A lone arginine gives this site its character: it is the only firmly positive side chain in a patch otherwise made of glutamates, a glutamine, glycines and a few greasy residues. The patch belongs to a Peptidase A2 domain-containing protein from Chloroflexota, part of a family that includes the retroviral-type aspartic proteases. The binder is a minibinder of 94 residues.

Target sequence: MGTFSVALHVGDIAGGQFVQVEALVDTGSSDTVLPREILEGLGITAVDRFAYSLADETVVEYDVGEARLRLDGRERTTQVVFGPQGVTPLLGATTLQLFHLGVDPLQEQLVPVTGLLKLAQRAVSGKAIGS

Starting design: SRRFESPDGLVVERKLAGIIWQKEIDGRTYQALLVGRSVYLWDDDEDALVLLKDEESELYQEVMSILDDYDLENLSDDEAIALGNRIIDAAARQ

Modelled complex:
């Protein structure tokens, strides 16, 4: 089962100045990871720092900030990880969930998914017209 | 970040690690971003700044030659204006 990349537009939280990157779709990563130089070039600054477990179980701290992302015809503000210079951008699971997108691994594409809410649905009593 | 405008209408925004330029020429808006030696140019179809990366194109070669005329780590404001105008003018000739 292969991996694939998609175009992802990245901008400051104020919007209006987006830069296109090719991001590898990686549901094994919690967060979207972007090259530090692109985030800093857009004027995005780190606001926090978190520990992440890498594939080899090494724990490393990375700075995080907030960016406006455009994907699948929508825009959302979300946390992004300041990756090393030149890192391959990764589109992570939290971002996919935020955009209500899943992965079709056979067709190697993003597909819409239905979100989950555990709300109780009230029964509809009577009809508006012929009751 | 710090934003200013040249007398000929080039808007310059010097950000933490990059420079964004914007200029209106004949009613059309052009934008460019410089990060390191990477130049991104506004692409109407993508509605975004897109990396200029076709090393065989005349535009790529011209823009890289323009960058070679400057010490990119130590640009004065006047140099940033000159650089931005040269990049946008090259893009506008396409």
């Amino acid at each position: 089962m292969g991996t694939f990349s998609v175009a992802l537009h990245v901008g400051d939280i104020a919007g209006g100045q987006f830069v296109q990157v090719e991001a590898l779709v990686d549901t094994g990563s919690s967060d979207t990871v972007l090259p530090r130089e692109i985030l800093e070039g857009l004027g995005i600054t780190a606001v926090d720092r978190f520990a992440y477990s890498l594939a080899d179980e090494t724990v490393v701290e990375y700075d995080v900030g907030e960016a406006r992302l455009r994907l699948d015809g929508r825009e959302r503000t979300t946390q992004v990880v300041f990756g090393p210079q030149g890192v391959t951008p990764l589109l992570g699971a939290t971002t996919l969930q935020l955009f209500h997108l899943g992965v079709d691994p056979l067709q190697e594409q993003l597909v819409p998914v239905t979100g989950l809410l555990k709300l109780a649905q009230r029964a509809v009593s009577g009809k508006a017209i012929g009751s | 970040s710090r934003r200013f405008e040249s007398p000929d209408g080039l808007v310059v925004e010097r950000k933490l690690a990059g420079i964004i330029w914007q200029k209106e020429i004949d009613g059309r808006t052009y934008q460019a971003l410089l990060v390191g030696r990477s130049v991104y140019l506004w692409d109407d179809d993508e509605d975004a700044l897109v990396l200029l990366k076709d090393e065989e194109s005349e535009l790529y070669q011209e823009v890289m030659s323009i960058l070679d005329d400057y010490d990119l780590e130590n640009l004065s404001d006047d140099e940033a204006i000159a650089l931005g105008n040269r990049i946008i003018d090259a893009a506008a000739r396409q």

The arginine is the target's Arg70. In the starting design, the binder's Asp47, on its sixth strand, formed a salt bridge with it and also a hydrogen bond from its own backbone. Next to Asp47, the binder's Ala48 sat against the target's His9 and Phe18, and Leu49 paired backbone to backbone with Phe18 and Gln20 while its side chain covered Val19. On the other side of the interface, the binder's Lys15, Leu16 and Ala17 met the target's helical stretch around Glu40 and Leu42. Ile20 lay on Gln17, Val35 on Glu37, and Tyr40 on Val19.

All the structures and all the outcomes below were computed; nothing here was measured in a laboratory.

### Glutamine in place of Glu13, isoleucine in place of Leu16

With these two mutations, the binder was predicted to grip the target about as well as the starting design, which therefore stayed the best design so far. Glu13, on the binder's second strand, had only grazed the target's Gln17; the new glutamine hydrogen-bonded to it. In the loop, Leu16 had rested on the target's Glu40, whereas isoleucine shifted to Thr45. The binder's Lys15 also lost its hydrogen bond to the backbone of Leu42. Gains and losses may simply have offset each other.

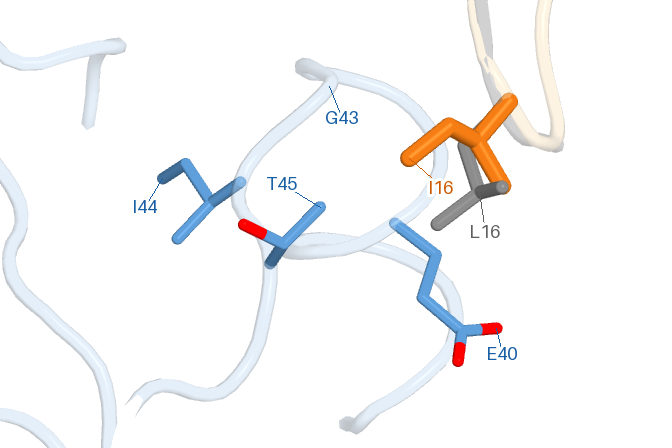
Close-up of isoleucine in place of Leu16, with the old side chain in gray, the new one in orange and the target's Glu40, Gly43, Ile44 and Thr45 in blue. Dashes in these pictures mark polar contacts in a single prediction; a bond that most other predictions lack is treated as absent in the text.

### Histidine in place of Leu16

The binder was altered by histidine in place of Leu16, and its computed grip on the target was kept as it was. The starting design remained the reference. Leucine had rested on the target's Glu40; histidine made only glancing contact with the same residue. That so little changed suggests that leucine's contact here was not worth much.

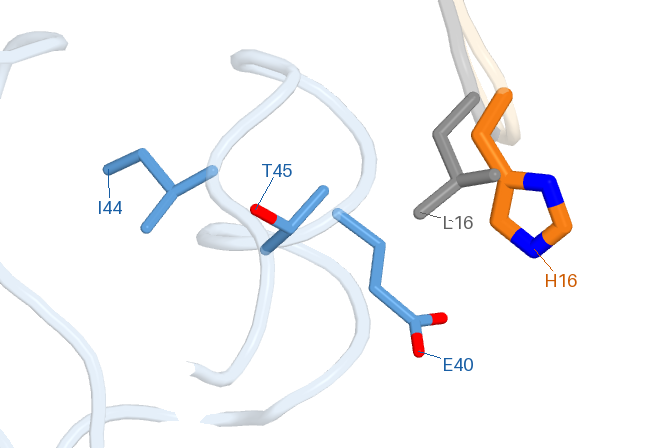
Close-up of histidine in place of Leu16, near the target's Glu40, Ile44 and Thr45.

### Asparagine in place of Ala17, phenylalanine in place of Leu49

In the variant with asparagine in place of Ala17 and phenylalanine in place of Leu49, the bond with the target was predicted to be stronger than in the starting design. Both mutations were carried forward. Ala17, in the binder's loop, had touched Glu40 and paired with it backbone to backbone; asparagine still touched Glu40 and hydrogen-bonded to it. On the sixth strand, phenylalanine kept the backbone pairing with the target's Phe18 and Gln20 and still covered Val19. A likely reason is the larger greasy surface phenylalanine offers Val19, but the two mutations were not separated.

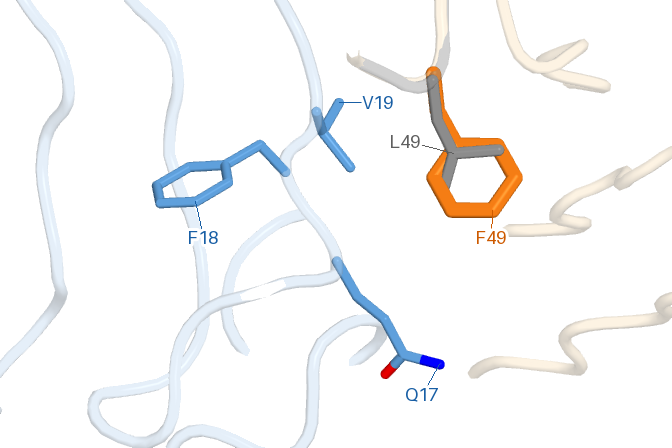
Close-up of phenylalanine in place of Leu49, beside the target's Gln17, Phe18 and Val19.

### Leucine in place of Ile20

For the variant with leucine in place of Ile20, binding to the target probably deteriorated, according to the model. The mutation was dropped. Ile20 sits on the binder's third strand and lay against the target's Gln17; leucine lay against the same residue. The contacts do not explain the decline. The two side chains are equally greasy and differ only in shape, so shape may matter here.

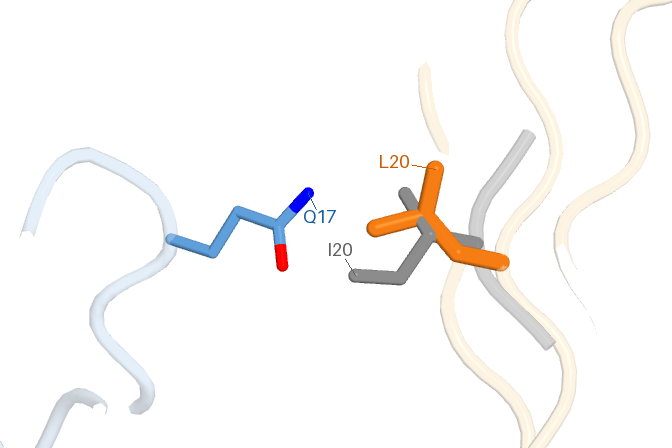
Close-up of leucine in place of Ile20, facing the target's Gln17.

### Histidine in place of Glu13

For the variant with histidine in place of Glu13, the strength of binding was predicted to shrink, and the best design so far was unchanged. In that design, Glu13 hydrogen-bonded to the target's Gln17. Histidine made no lasting contact with the target at all. The loss of that polar link is the probable cause, since nothing else was mutated.

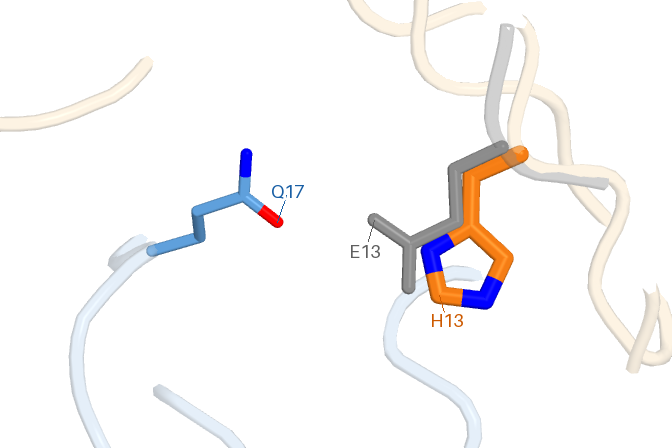
Close-up of histidine in place of Glu13, near the target's Gln17.

### Valine in place of Ile20, proline in place of Val50

Valine in place of Ile20, together with proline in place of Val50, was expected to hurt binding badly. Neither was kept. Ile20 had covered the target's Gln17, and Val50, on the sixth strand, had covered Gln20. The model could not place either new side chain with confidence, so their contacts cannot be read. Proline has no backbone hydrogen to share and often disturbs strands, which may have contributed, though valine's part remains unknown.

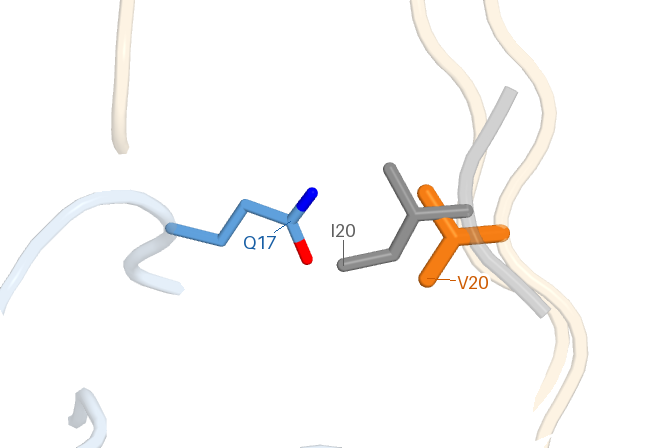
Close-up of valine in place of Ile20, near the target's Gln17.

### Leucine in place of Glu13, leucine in place of Phe49

With leucine in place of both Glu13 and Phe49, the binder was predicted to grip the target much worse, so neither mutation was adopted. The second one restored the starting residue. At position 13, the hydrogen bond to the target's Gln17 vanished, and leucine found no steady partner. At position 49, leucine kept the backbone pairing with Phe18 and Gln20 and the contact with Val19. Leucine cannot replace glutamate's polar link, which probably accounts for part of the drop; the smaller side chain at 49 may account for more.

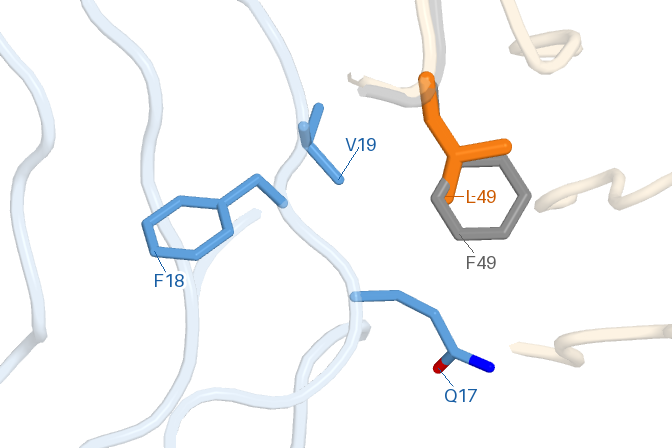
Close-up of leucine in place of Phe49, beside the target's Gln17, Phe18 and Val19.

### Leucine in place of Lys15, histidine in place of Phe49

The binder was altered by leucine in place of Lys15 and histidine in place of Phe49, and its grip on the target was predicted to be greatly loosened. The best design so far stood. Lys15, on the second strand, had hydrogen-bonded to the target's Gln17 and to the backbone of Leu42, while also covering Leu42. Phe49 had covered Val19. Neither replacement was modelled confidently enough to say what it touched. Leucine cannot make lysine's side-chain hydrogen bonds, a plausible cost, but histidine's share cannot be told apart.

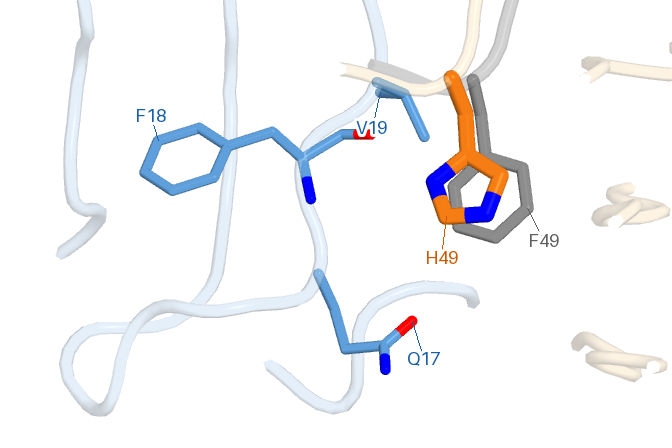
Close-up of histidine in place of Phe49, beside the target's Gln17, Phe18 and Val19.

### Phenylalanine in place of Tyr40, proline in place of Leu51

In the variant with phenylalanine in place of Tyr40 and proline in place of Leu51, the bond with the target was predicted to be weaker than in the best design so far, and both mutations were left out. Tyr40, on the fifth strand, had covered the target's Val19; phenylalanine covered Val19 and Ile38. Leu51 had touched nothing steadily, while proline met Gln20. Elsewhere the binder's Lys53 gained a salt bridge with Glu22, but Lys15 lost its contact with Leu42. On balance the contacts looked richer, so they do not explain the result.

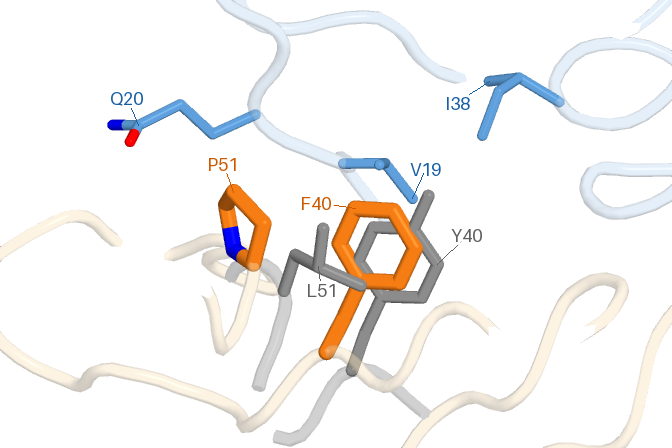
Close-up of phenylalanine in place of Tyr40 and proline in place of Leu51, with the target's Val19, Gln20 and Ile38.

### Arginine in place of Tyr40, alanine in place of Asp47

For the variant with arginine in place of Tyr40 and alanine in place of Asp47, binding to the target probably deteriorated sharply, by the model's estimate. Neither went forward. Arginine still lay against the target's Val19. Alanine kept the backbone hydrogen bond to Arg70 but, having no charge, lost the salt bridge. That loss is the likeliest reason, although the new arginine could also have done harm.

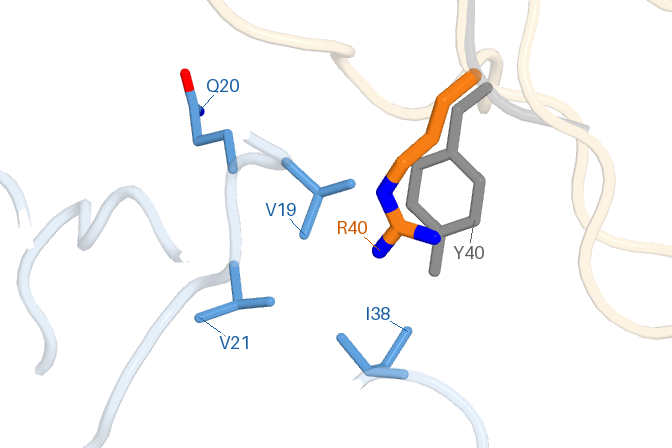
Close-up of arginine in place of Tyr40, near the target's Val19, Gln20, Val21 and Ile38.

### Tyrosine in place of Leu16, alanine in place of Val50

For the variant with tyrosine in place of Leu16 and alanine in place of Val50, the strength of binding was predicted to shrink, and the best design so far was retained. Leu16 had only brushed the target's Glu40 in that design, and tyrosine did no more. Val50 had covered Gln20; alanine made no steady contact. The shorter side chain at 50 is the more visible loss, though the pair was tested together.

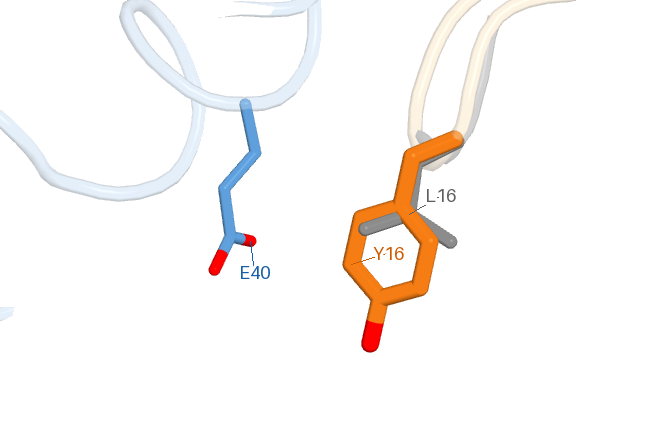
Close-up of tyrosine in place of Leu16, near the target's Glu40.

### Histidine in place of Gly18

Histidine in place of Gly18 was expected to hurt binding badly, and it was not kept. Gly18, at the third strand, had barely met the target's Gly41, while histidine pressed against it. The binder's Glu46 gained hydrogen bonds to His9 and Gln20, and Phe49 reached Gln17. In exchange, Lys15 came off Leu42 and Asn17 came off Glu40. Histidine is far bulkier than glycine, and it may have pushed those neighbors out of place.

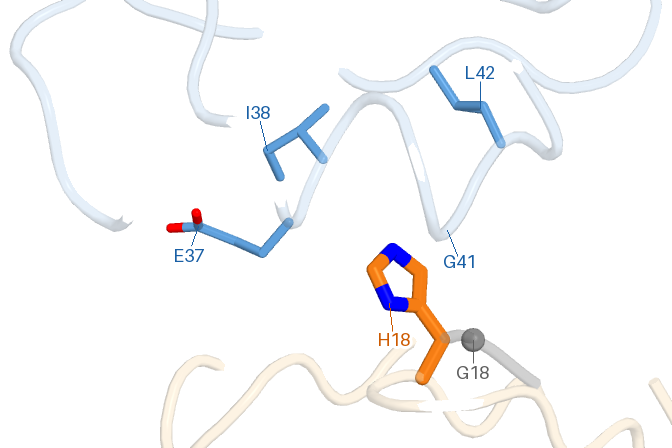
Close-up of histidine in place of Gly18, with the target's Glu37, Ile38, Gly41 and Leu42.

### Methionine in place of Ala48

With methionine in place of Ala48, the binder was predicted to grip the target much worse. Alanine stayed. It sits on the sixth strand between the salt-bridging Asp47 and Phe49, against the target's His9 and Phe18. The model gave no dependable position for methionine. A longer side chain probably had too little room here.

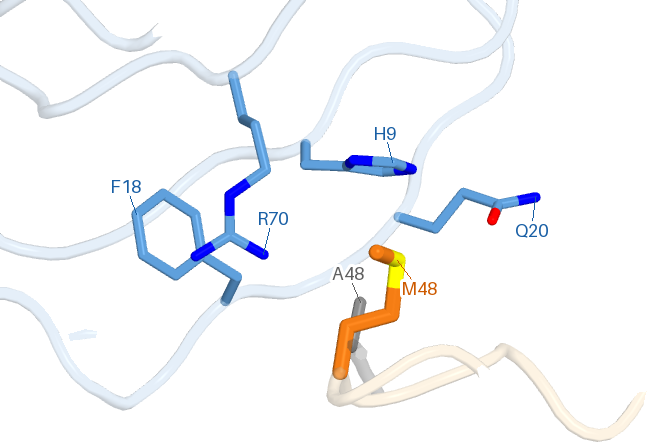
Close-up of methionine in place of Ala48, near the target's His9, Phe18, Gln20 and Arg70.

### Leucine in place of Ala32

The binder was altered by leucine in place of Ala32, and its predicted grip on the target was kept as it was. The mutation was not carried forward. Position 32, on the fourth strand, had no steady contact with the target before or after, which fits the lack of effect.

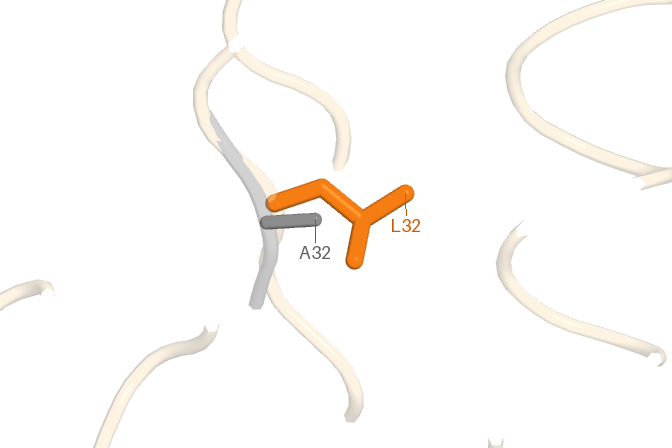
Close-up of leucine in place of Ala32, where no target residue is near enough to be drawn.

### Arginine in place of Glu46, glycine in place of Ala48

In the variant with arginine in place of Glu46 and glycine in place of Ala48, the bond with the target was predicted to be far weaker than in the best design so far, which was left as it was. Glu46, in the loop before the sixth strand, had lightly touched the target's His9, Gln20 and Arg70. Ala48 had covered His9 and Phe18. Neither new residue was placed reliably. A positive charge brought near Arg70 would be repelled, a possible cause, but glycine also removed a side chain.

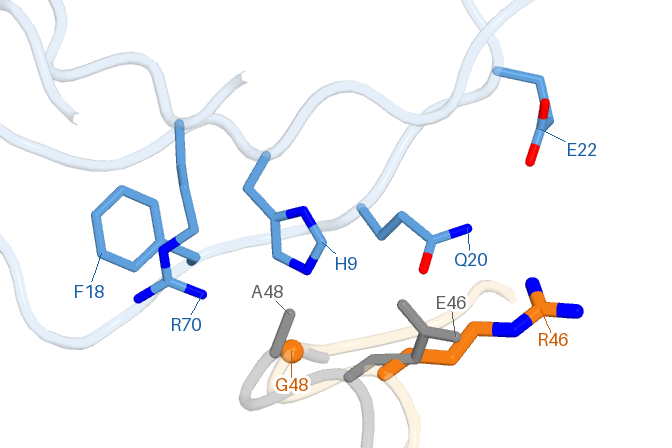
Close-up of arginine in place of Glu46 and glycine in place of Ala48, near the target's His9, Phe18, Gln20, Glu22 and Arg70.

### Serine in place of Val35, tryptophan in place of Tyr40

For the variant with serine in place of Val35 and tryptophan in place of Tyr40, binding to the target probably deteriorated severely, the model suggested. Both were discarded. Val35, on the fourth strand, had covered the target's Glu37; serine instead hydrogen-bonded to that residue's backbone. Tryptophan kept Tyr40's contact with Val19 and added Ile38. Nothing in these contacts accounts for so large a drop.

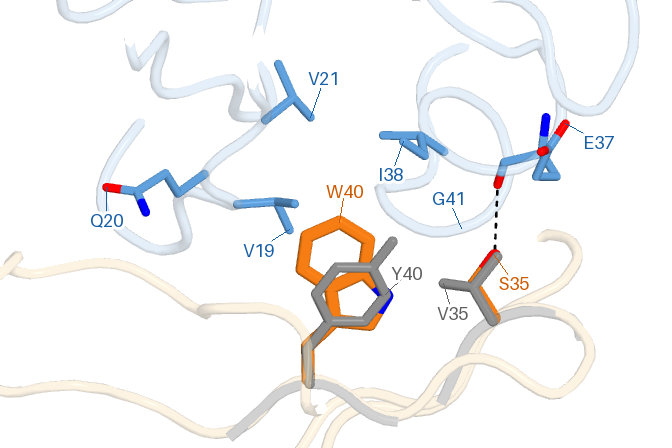
Close-up of tryptophan in place of Tyr40 and serine in place of Val35, with the target's Val19, Gln20, Val21, Glu37, Ile38 and Gly41.

### Histidine in place of Lys15

For the variant with histidine in place of Lys15, the strength of binding was predicted to grow, and histidine became part of the best design so far. Lysine's hydrogen bonds to the target's Gln17 and to the backbone of Leu42 were gone. In their place, histidine lay across Gly41, Leu42 and Gly43. The binder's Asn17 also reached Glu37, and Leu33 reached Val19. A flat aromatic ring probably suits this glycine-rich surface better than a long, flexible charged chain.

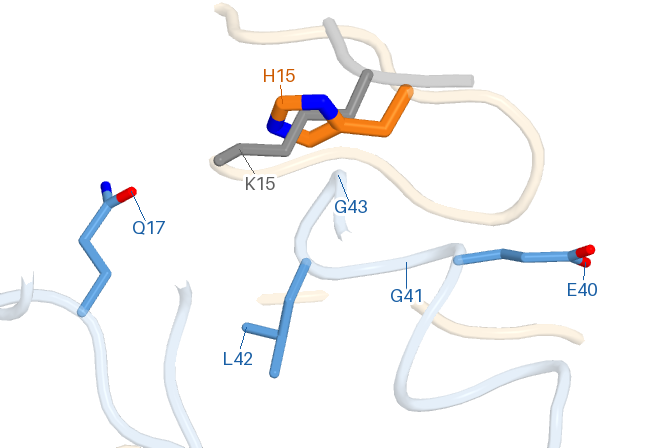
Close-up of histidine in place of Lys15, with the target's Gln17, Glu40, Gly41, Leu42 and Gly43.

### Lysine in place of Leu16, phenylalanine in place of Leu33

Lysine in place of Leu16, together with phenylalanine in place of Leu33, was expected to help binding, and both mutations were kept. Leu16 had rested on the target's Glu40; lysine did the same and added a salt bridge. On the fourth strand, Leu33 had touched only Val19, whereas phenylalanine covered Val19, Gly41 and Leu42. The binder's Ile20 also settled on Gln17. Opposite charges at Glu40 and a larger greasy surface at 33 both offer plausible reasons, and the test does not rank them.

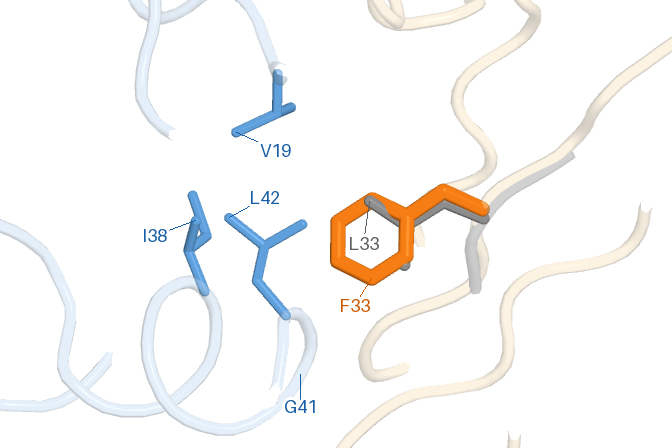
Close-up of phenylalanine in place of Leu33, with the target's Val19, Ile38, Gly41 and Leu42.

### The overall best design

This last variant was the overall best, predicted to bind far better than the starting design. It carries histidine at 15, lysine at 16, asparagine at 17, phenylalanine at 33 and phenylalanine at 49.

Final sequence: SRRFESPDGLVVERHKNGIIWQKEIDGRTYQAFLVGRSVYLWDDDEDAFVLLKDEESELYQEVMSILDDYDLENLSDDEAIALGNRIIDAAARQ

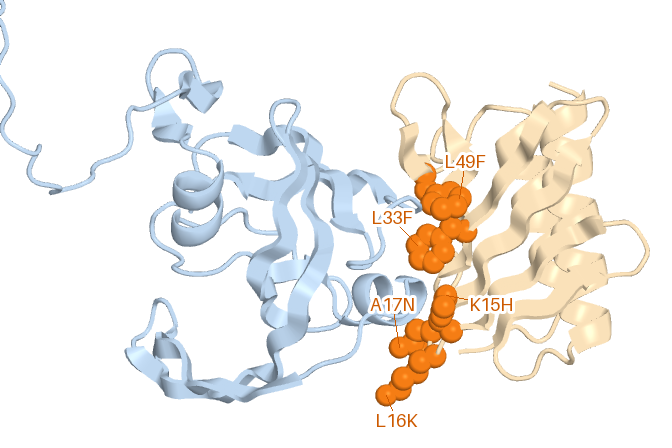
The whole final complex, with the target in pale blue, the binder in pale orange and the side chains that differ from the starting design as orange spheres.

### What this target wants from a binder

The predictions favor a negative side chain facing the target's Arg70, the role of the binder's Asp47. Removing its charge went with a large predicted loss, though Tyr40 was changed at the same time. Beside it, position 48 seems to want a small side chain, and alanine served best: methionine alone was much worse, and glycine fared badly in a pair. At 49, phenylalanine is favored over the Val19 surface, with the strand's backbone paired to Phe18 and Gln20, but it was never tested alone.

Around the target's Glu40 to Gly43, the predictions favor an aromatic ring at 15, where histidine alone beat lysine. Lysine at 16 and asparagine at 17 both suit Glu40, and phenylalanine at 33 suits Val19 and Leu42, although each of these three arrived with a partner mutation. Uncharged swaps at 16 brought no predicted gain.

Facing Gln17, position 13 wants a side chain that can hydrogen-bond. Glutamate did so, and glutamine looked tolerable in the starting design; histidine lost the contact and ranked worse. Isoleucine is favored at 20, even over the closely similar leucine. Glycine is best left at 18, where histidine was costly.

Valine at 35, tyrosine at 40 and valine at 50 are safest kept, with some doubt, because they were changed only in pairs. Position 32 lies away from the target and appears free to vary. More contacts did not always bring a better prediction, so a richer-looking interface is not sufficient reason to accept a mutation.